Client: The target is translation initiation factor IF-1: MAKEEAIEVQGVVKEALPNTTFRVELEGGHIILAHLSGKMRKHYIRIVPGDSVKVELSPYDLNKGRIVFRER

The starting nanobody, numbered sequentially, is: EVQLVESGGGLVQAGGSLRLFCAASGFTFSNALDAWLRQAPGKRREWVALIGPRGTKKYADSVKDRFTISRDNAKNTVSLQMNSLKPEDTAIYFCARLLEGGYQLWGQGTQVTVSS

Backbone model:
């Protein structure tokens, strides 16, 4: 709640990696590395290739993000 | 060599407007994701605006309806129109570009100062 709303981008999960990390393809074909948010892990959200997700991009490294929502 | 250079910053009174420009030198990639970010003294860097490869625009809630991101591929520039500026908008503004293959570019930043 105290955290300012970050910019979220849509992406499609392309590959599941160890440690709840994923390769996510963004609009235009850009592939980034994203990890599952702690909140989603707490709610037992499973992410598989093909899933549509929302990713918060890092303001320090555009190639990194955090998956904060799964859309099916 | 591809390089991003910001310009257009300065001092402006609250309620005023500024337009920032981000010029890319070197090759232009038509499939880039472009963004503006800002960092105020003592604070973490935060997103301001983003424009995707197909032109989809996203904004931080704090600037929504006041700022507009635009991209001119012919001139290889990205701009940020900032209206109704507030003292809270005072920061160094950075442009950034994400290219295919995960290659990313960052500008050095331009200072925007909004006085009461």

Consultant: All structures and binding effects here are computational predictions, not experimental measurements.

Client: The first trial is R54->Q + A96->Y + R97->Y + E100->Y. What happens?

Consultant: Predicted binding is far weaker, and no reliable pose emerges. Binder R54 in CDR2 originally rests against target E27, while the CDR3 positions only graze target L62 or H30. Added aromatic bulk may be hard to accommodate, but no single cause is isolated. The start remains the incumbent, our running best.

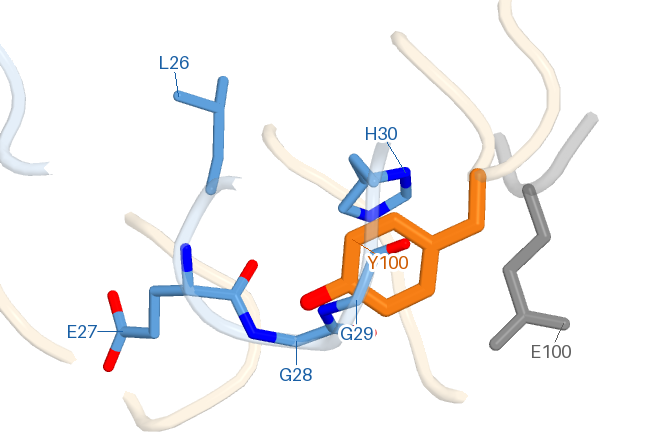
E100->Y on the earlier pose near target L26 through H30, with the old side chain gray, the new orange and the target blue. Dashes in these pictures mark polar contacts in a single prediction; the discussion ignores those that don't recur across predictions.

Client: What about L99->I in CDR3?

Consultant: It is predicted to be neutral, so the incumbent stays. Either isomer merely brushes target H30.

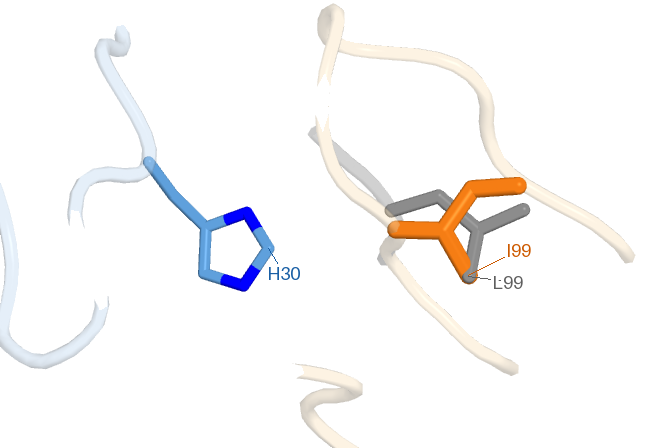
L99->I beside target H30.

Client: And L99->R?

Consultant: Predicted binding is essentially unchanged, and leucine stays. Arginine also just skims target H30, suggesting that this peripheral position tolerates charge.

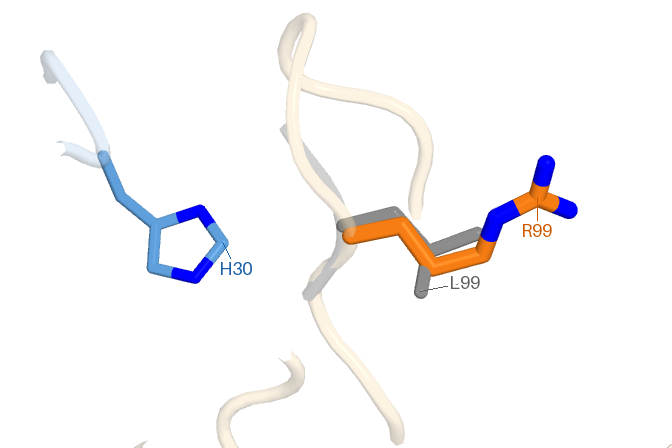
L99->R beside target H30.

Client: How does K58->Y + L98->I + L99->Y + G102->S fare?

Consultant: The modelled interface deteriorates, so the set is dropped. In CDR2, Y58 adds packing on target V9 but gives up lysine's hydrogen bond to the target E8 backbone. Binder I98 packs much as leucine does, and Y99 stays marginal. The backbone bond to target N63 shifts from binder position 102 to G101, while binder N31 loses target G28 and W106 loses target Y60. These losses may outweigh the gains.

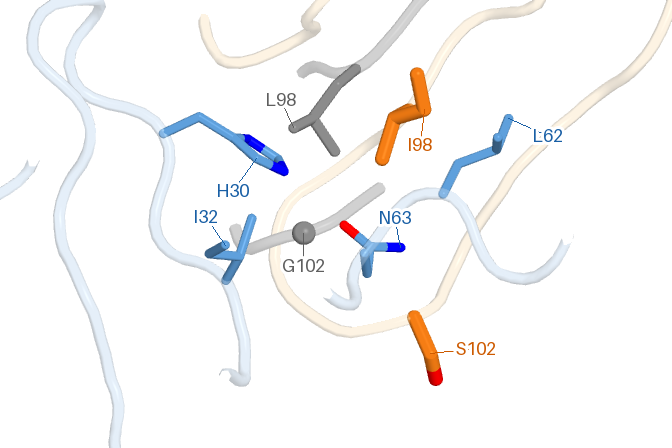
L98->I + G102->S near target H30, I32, L62 and N63.

Client: What does Y59->V do in CDR2?

Consultant: The modelled interface holds level, leaving the incumbent in place. Both side chains have only glancing contact with target I7.

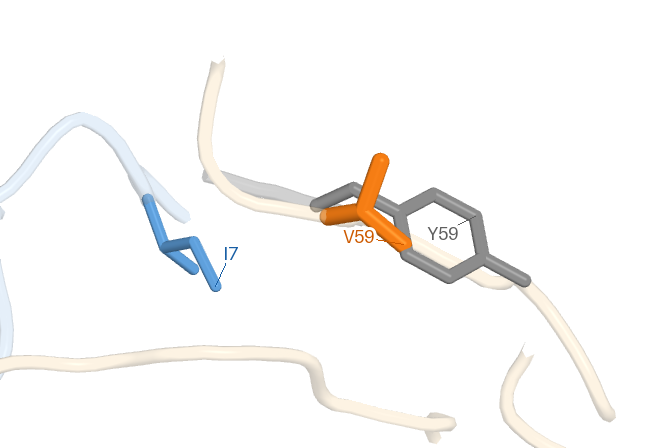
Y59->V beside target I7.

Client: And Y59->W?

Consultant: This is predicted to be neutral too, and is not kept. The larger ring gets no more purchase on target I7, so size seems to matter little here.

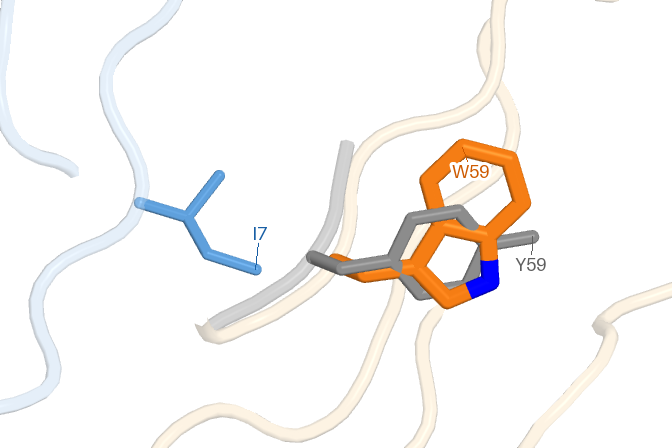
Y59->W beside target I7.

Client: What about G52->N in CDR2?

Consultant: Predicted binding is stronger, making this the incumbent. Glycine hardly reaches target E27, whereas asparagine hydrogen-bonds to its backbone. A short amide suits an exposed loop backbone, and that apparently outweighs binder N31 losing target G28 and binder P53 losing its packing on E27.

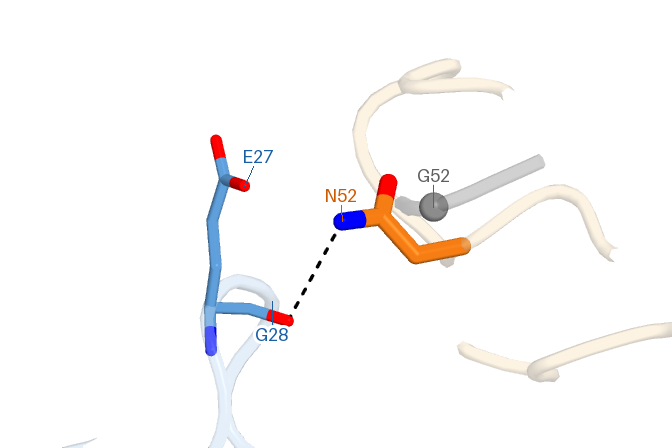
G52->N beside target E27 and G28.

Client: How about L33->M in CDR1?

Consultant: By the model, it is about equally likely to bind, so it is not adopted. Flexible methionine reaches beyond target H30 toward L57 and L62, but touches them all only lightly.

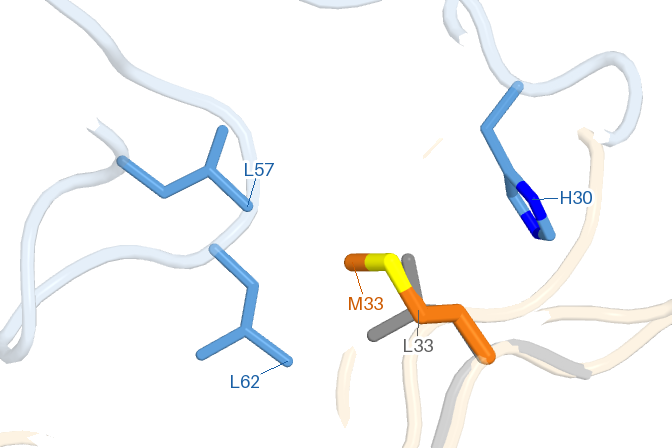
L33->M near target H30, L57 and L62.

Client: And Q104->R in CDR3?

Consultant: It is predicted to be severely deleterious and is rejected. Glutamine hydrogen-bonds to target D61 and the L62 backbone; with arginine, no dependable pose is found. A positive charge might seem to suit aspartate, but the site probably needs the shorter amide's geometry.

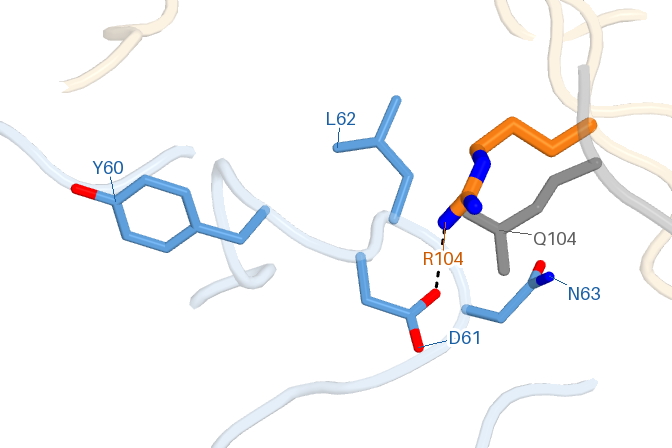
Q104->R near target Y60, D61, L62 and N63.

Client: What comes of A32->T + L33->M + K58->Y + L99->Y?

Consultant: The modelled interface improves, and the whole set carries forward. Lysine 58 in the incumbent packs only on target I7; tyrosine covers I7 and V9 and hydrogen-bonds to E27, a bond absent in its earlier trial. A ring with a hydroxyl suits this hydrophobic patch with an acidic neighbor. Binder M33 now packs on target L26, while T32 and Y99 only graze target H30. Tyrosine 58 is a plausible contributor, but is not isolated.

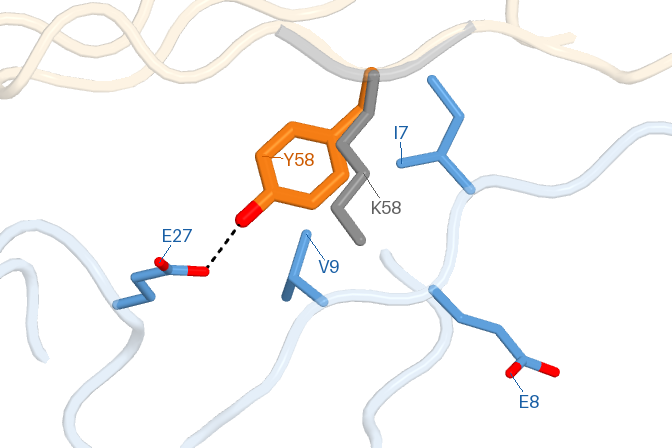
K58->Y near target I7, E8, V9 and E27.

Client: Next is T56->N + A96->V + L98->E + Y99->G.

Consultant: This is far less likely to bind, by the model, and is discarded without a credible pose. In the incumbent, binder L98 packs on target H30 and L62, with a backbone bond to H30; the other positions hardly engage. Placing a carboxylate against L62 could be costly, though the substitutions cannot be separated.

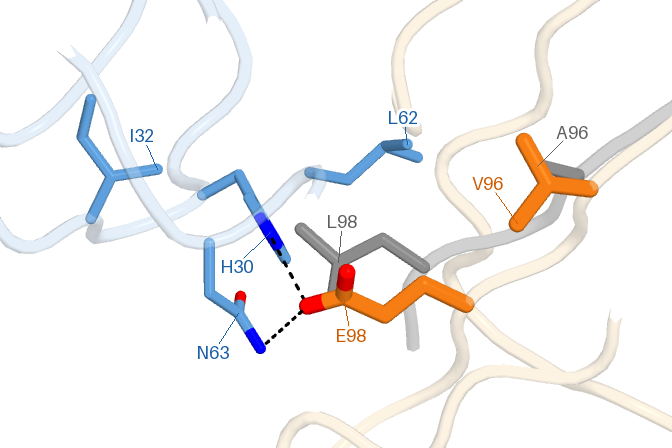
L98->E + A96->V near target H30, I32, L62 and N63.

Client: And P53->A + L98->R + Y99->D + G101->S?

Consultant: It is superior by the score and becomes the incumbent. Binder R98 keeps the packing on target L62, extends it to N63, and hydrogen-bonds to H30, N63 and the backbones of I31 and L62. Its long stem and donor-rich tip seem well matched to this partly hydrophobic, partly polar site. Binder A53 largely gives up proline's packing on target G28 and H30, D99 stays peripheral, and S101 makes no lasting contact. Arginine is the likeliest source of the gain, though not tested alone.

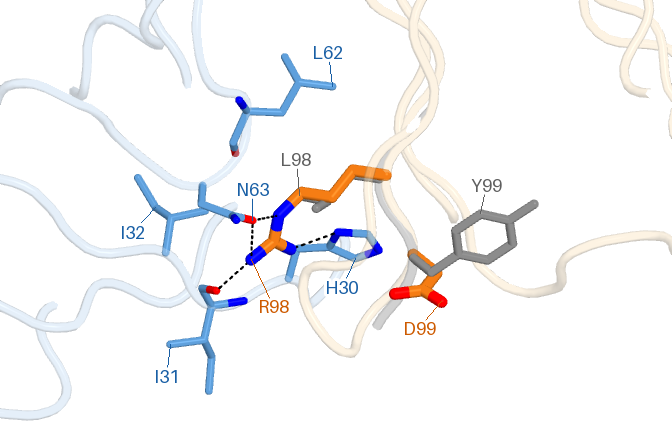
L98->R + Y99->D near target H30, I31, I32, L62 and N63.

Client: What about T32->P + R98->P + D99->F + Q104->P?

Consultant: The modelled interface deteriorates sharply, so the incumbent stands. Binder P32 gains packing on target H30 and F99 grazes N63, but prolines at 98 and 104 offer only packing where there were hydrogen bonds. Binder N31 also loses its bond to target H30, and framework W106 leaves target Y60 and L62. Proline lacks donors and constrains the backbone, which may explain the wider disruption.

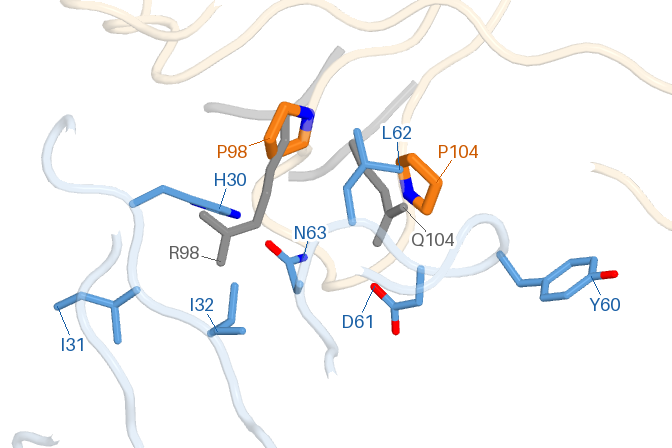
R98->P + Q104->P near target H30 through I32 and Y60 through N63.

Client: How does N52->R + R54->Q + Y58->M + R98->L do?

Consultant: Predicted binding is much weaker, and nothing is kept. Binder R52 forms a salt bridge with target E27 in place of asparagine's backbone bond. Binder Q54 loosens from target G28, M58 retains only target I7, and L98 forfeits arginine's side-chain hydrogen bonds. The salt bridge apparently cannot make up for those losses.

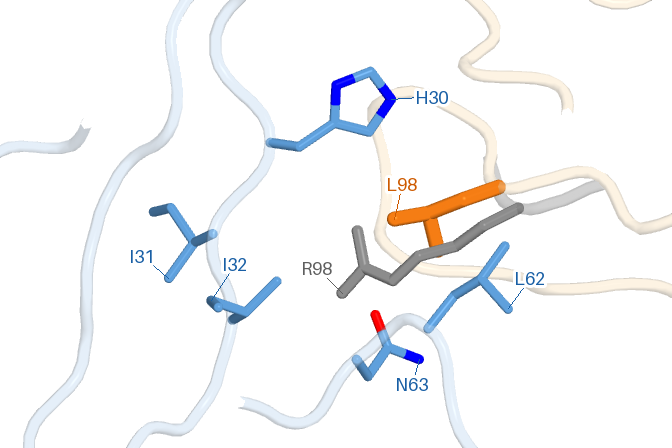
R98->L near target H30, I31, I32, L62 and N63.

Client: And L50->I + R54->F + Y58->T + D99->K?

Consultant: The set is inferior by the score and is dropped. Binder I50, F54 and K99 keep their predecessors' contacts with target I7, G28 and H30, respectively. Threonine 58 still meets I7 but loses V9 and E27, probably for lack of reach. Binder M33 also loses its packing on target H30.

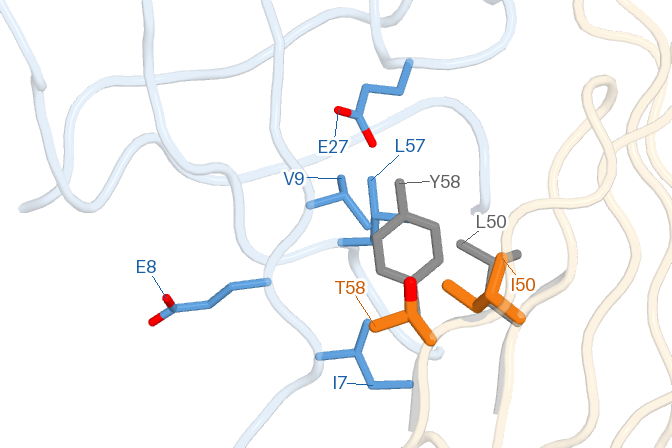
Y58->T + L50->I near target I7, E8, V9, E27 and L57.

Client: What happens with L50->S + Y58->G + A96->P + D99->E?

Consultant: The combination is predicted to be strongly deleterious, yields no trustworthy pose and is rejected. Shrinking binder L50 and Y58 would strip hydrophobic cover from target I7 and V9. Proline at 96, previously just brushing target L62, might also distort CDR3.

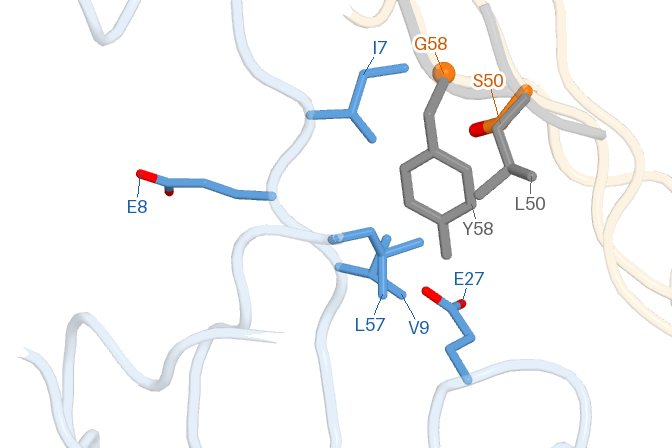
Y58->G + L50->S on the earlier pose near target I7, E8, V9, E27 and L57.

Client: How about N31->S + T56->Y + Y58->M + D99->S?

Consultant: By the model it is less likely to bind, so the incumbent stays. Binder S31 preserves the backbone bond to target H30, S99 remains marginal, and Y56 gains packing on target E27. Methionine 58 covers target I7 and V9 but loses the bond to E27, hinting that tyrosine's hydroxyl matters.

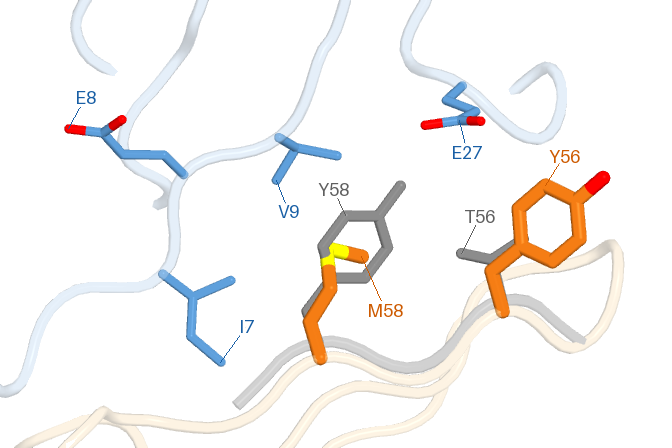
Y58->M + T56->Y near target I7, E8, V9 and E27.

Client: And R54->S + R97->I + D99->N + G102->N?

Consultant: Predicted binding is weaker, and the incumbent is retained. Binder S54 trades packing on target G28 for packing and a hydrogen bond on E27. Binder I97 and N99 stay peripheral, and N102 keeps the backbone bond to target N63. The contacts do not explain the decline.

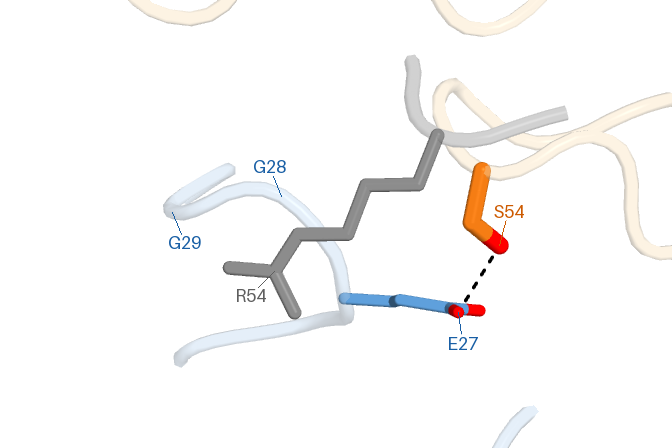
R54->S near target E27, G28 and G29.

Client: Which design is best overall?

Consultant: The incumbent, carrying A32->T + L33->M + G52->N + P53->A + K58->Y + L98->R + L99->D + G101->S. Its modelled interface is confident and its predicted binding far stronger than the start's: EVQLVESGGGLVQAGGSLRLFCAASGFTFSNTMDAWLRQAPGKRREWVALINARGTKYYADSVKDRFTISRDNAKNTVSLQMNSLKPEDTAIYFCARRDESGYQLWGQGTQVTVSS

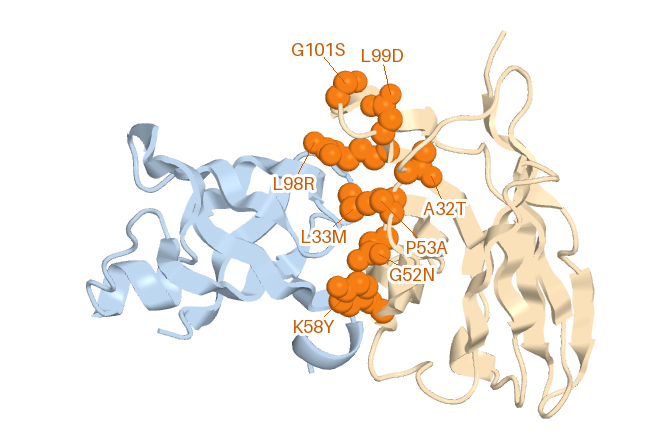
The final complex, with the target pale blue, the binder pale orange and changed side chains as orange spheres.

Client: What does this target want from a binder?

Consultant: The predictions favor hydrophobic cover with well-placed hydrogen bonds. Binder framework residues L37, R45, W47 and W106, never varied, together cover target I7 and L57 through Y60, plus L62. In CDR2, the model favors a hydrophobe at 50 against target I7, asparagine at 52 for the E27 backbone, and tyrosine at 58 spanning I7, V9 and E27. In CDR3, it favors arginine at 98 linking target H30, I31, L62 and N63, and glutamine at 104 for D61 and L62. Backbone bonds from binder 31 and 102 hold target H30 and N63, while binder 59 and 99 appear tolerant.

The clearest thing to avoid is arginine at 104. On evidence from combined substitutions only, the predictions also disfavor small residues at 50 and 58, glutamate at 98, and prolines at 96, 98 and 104.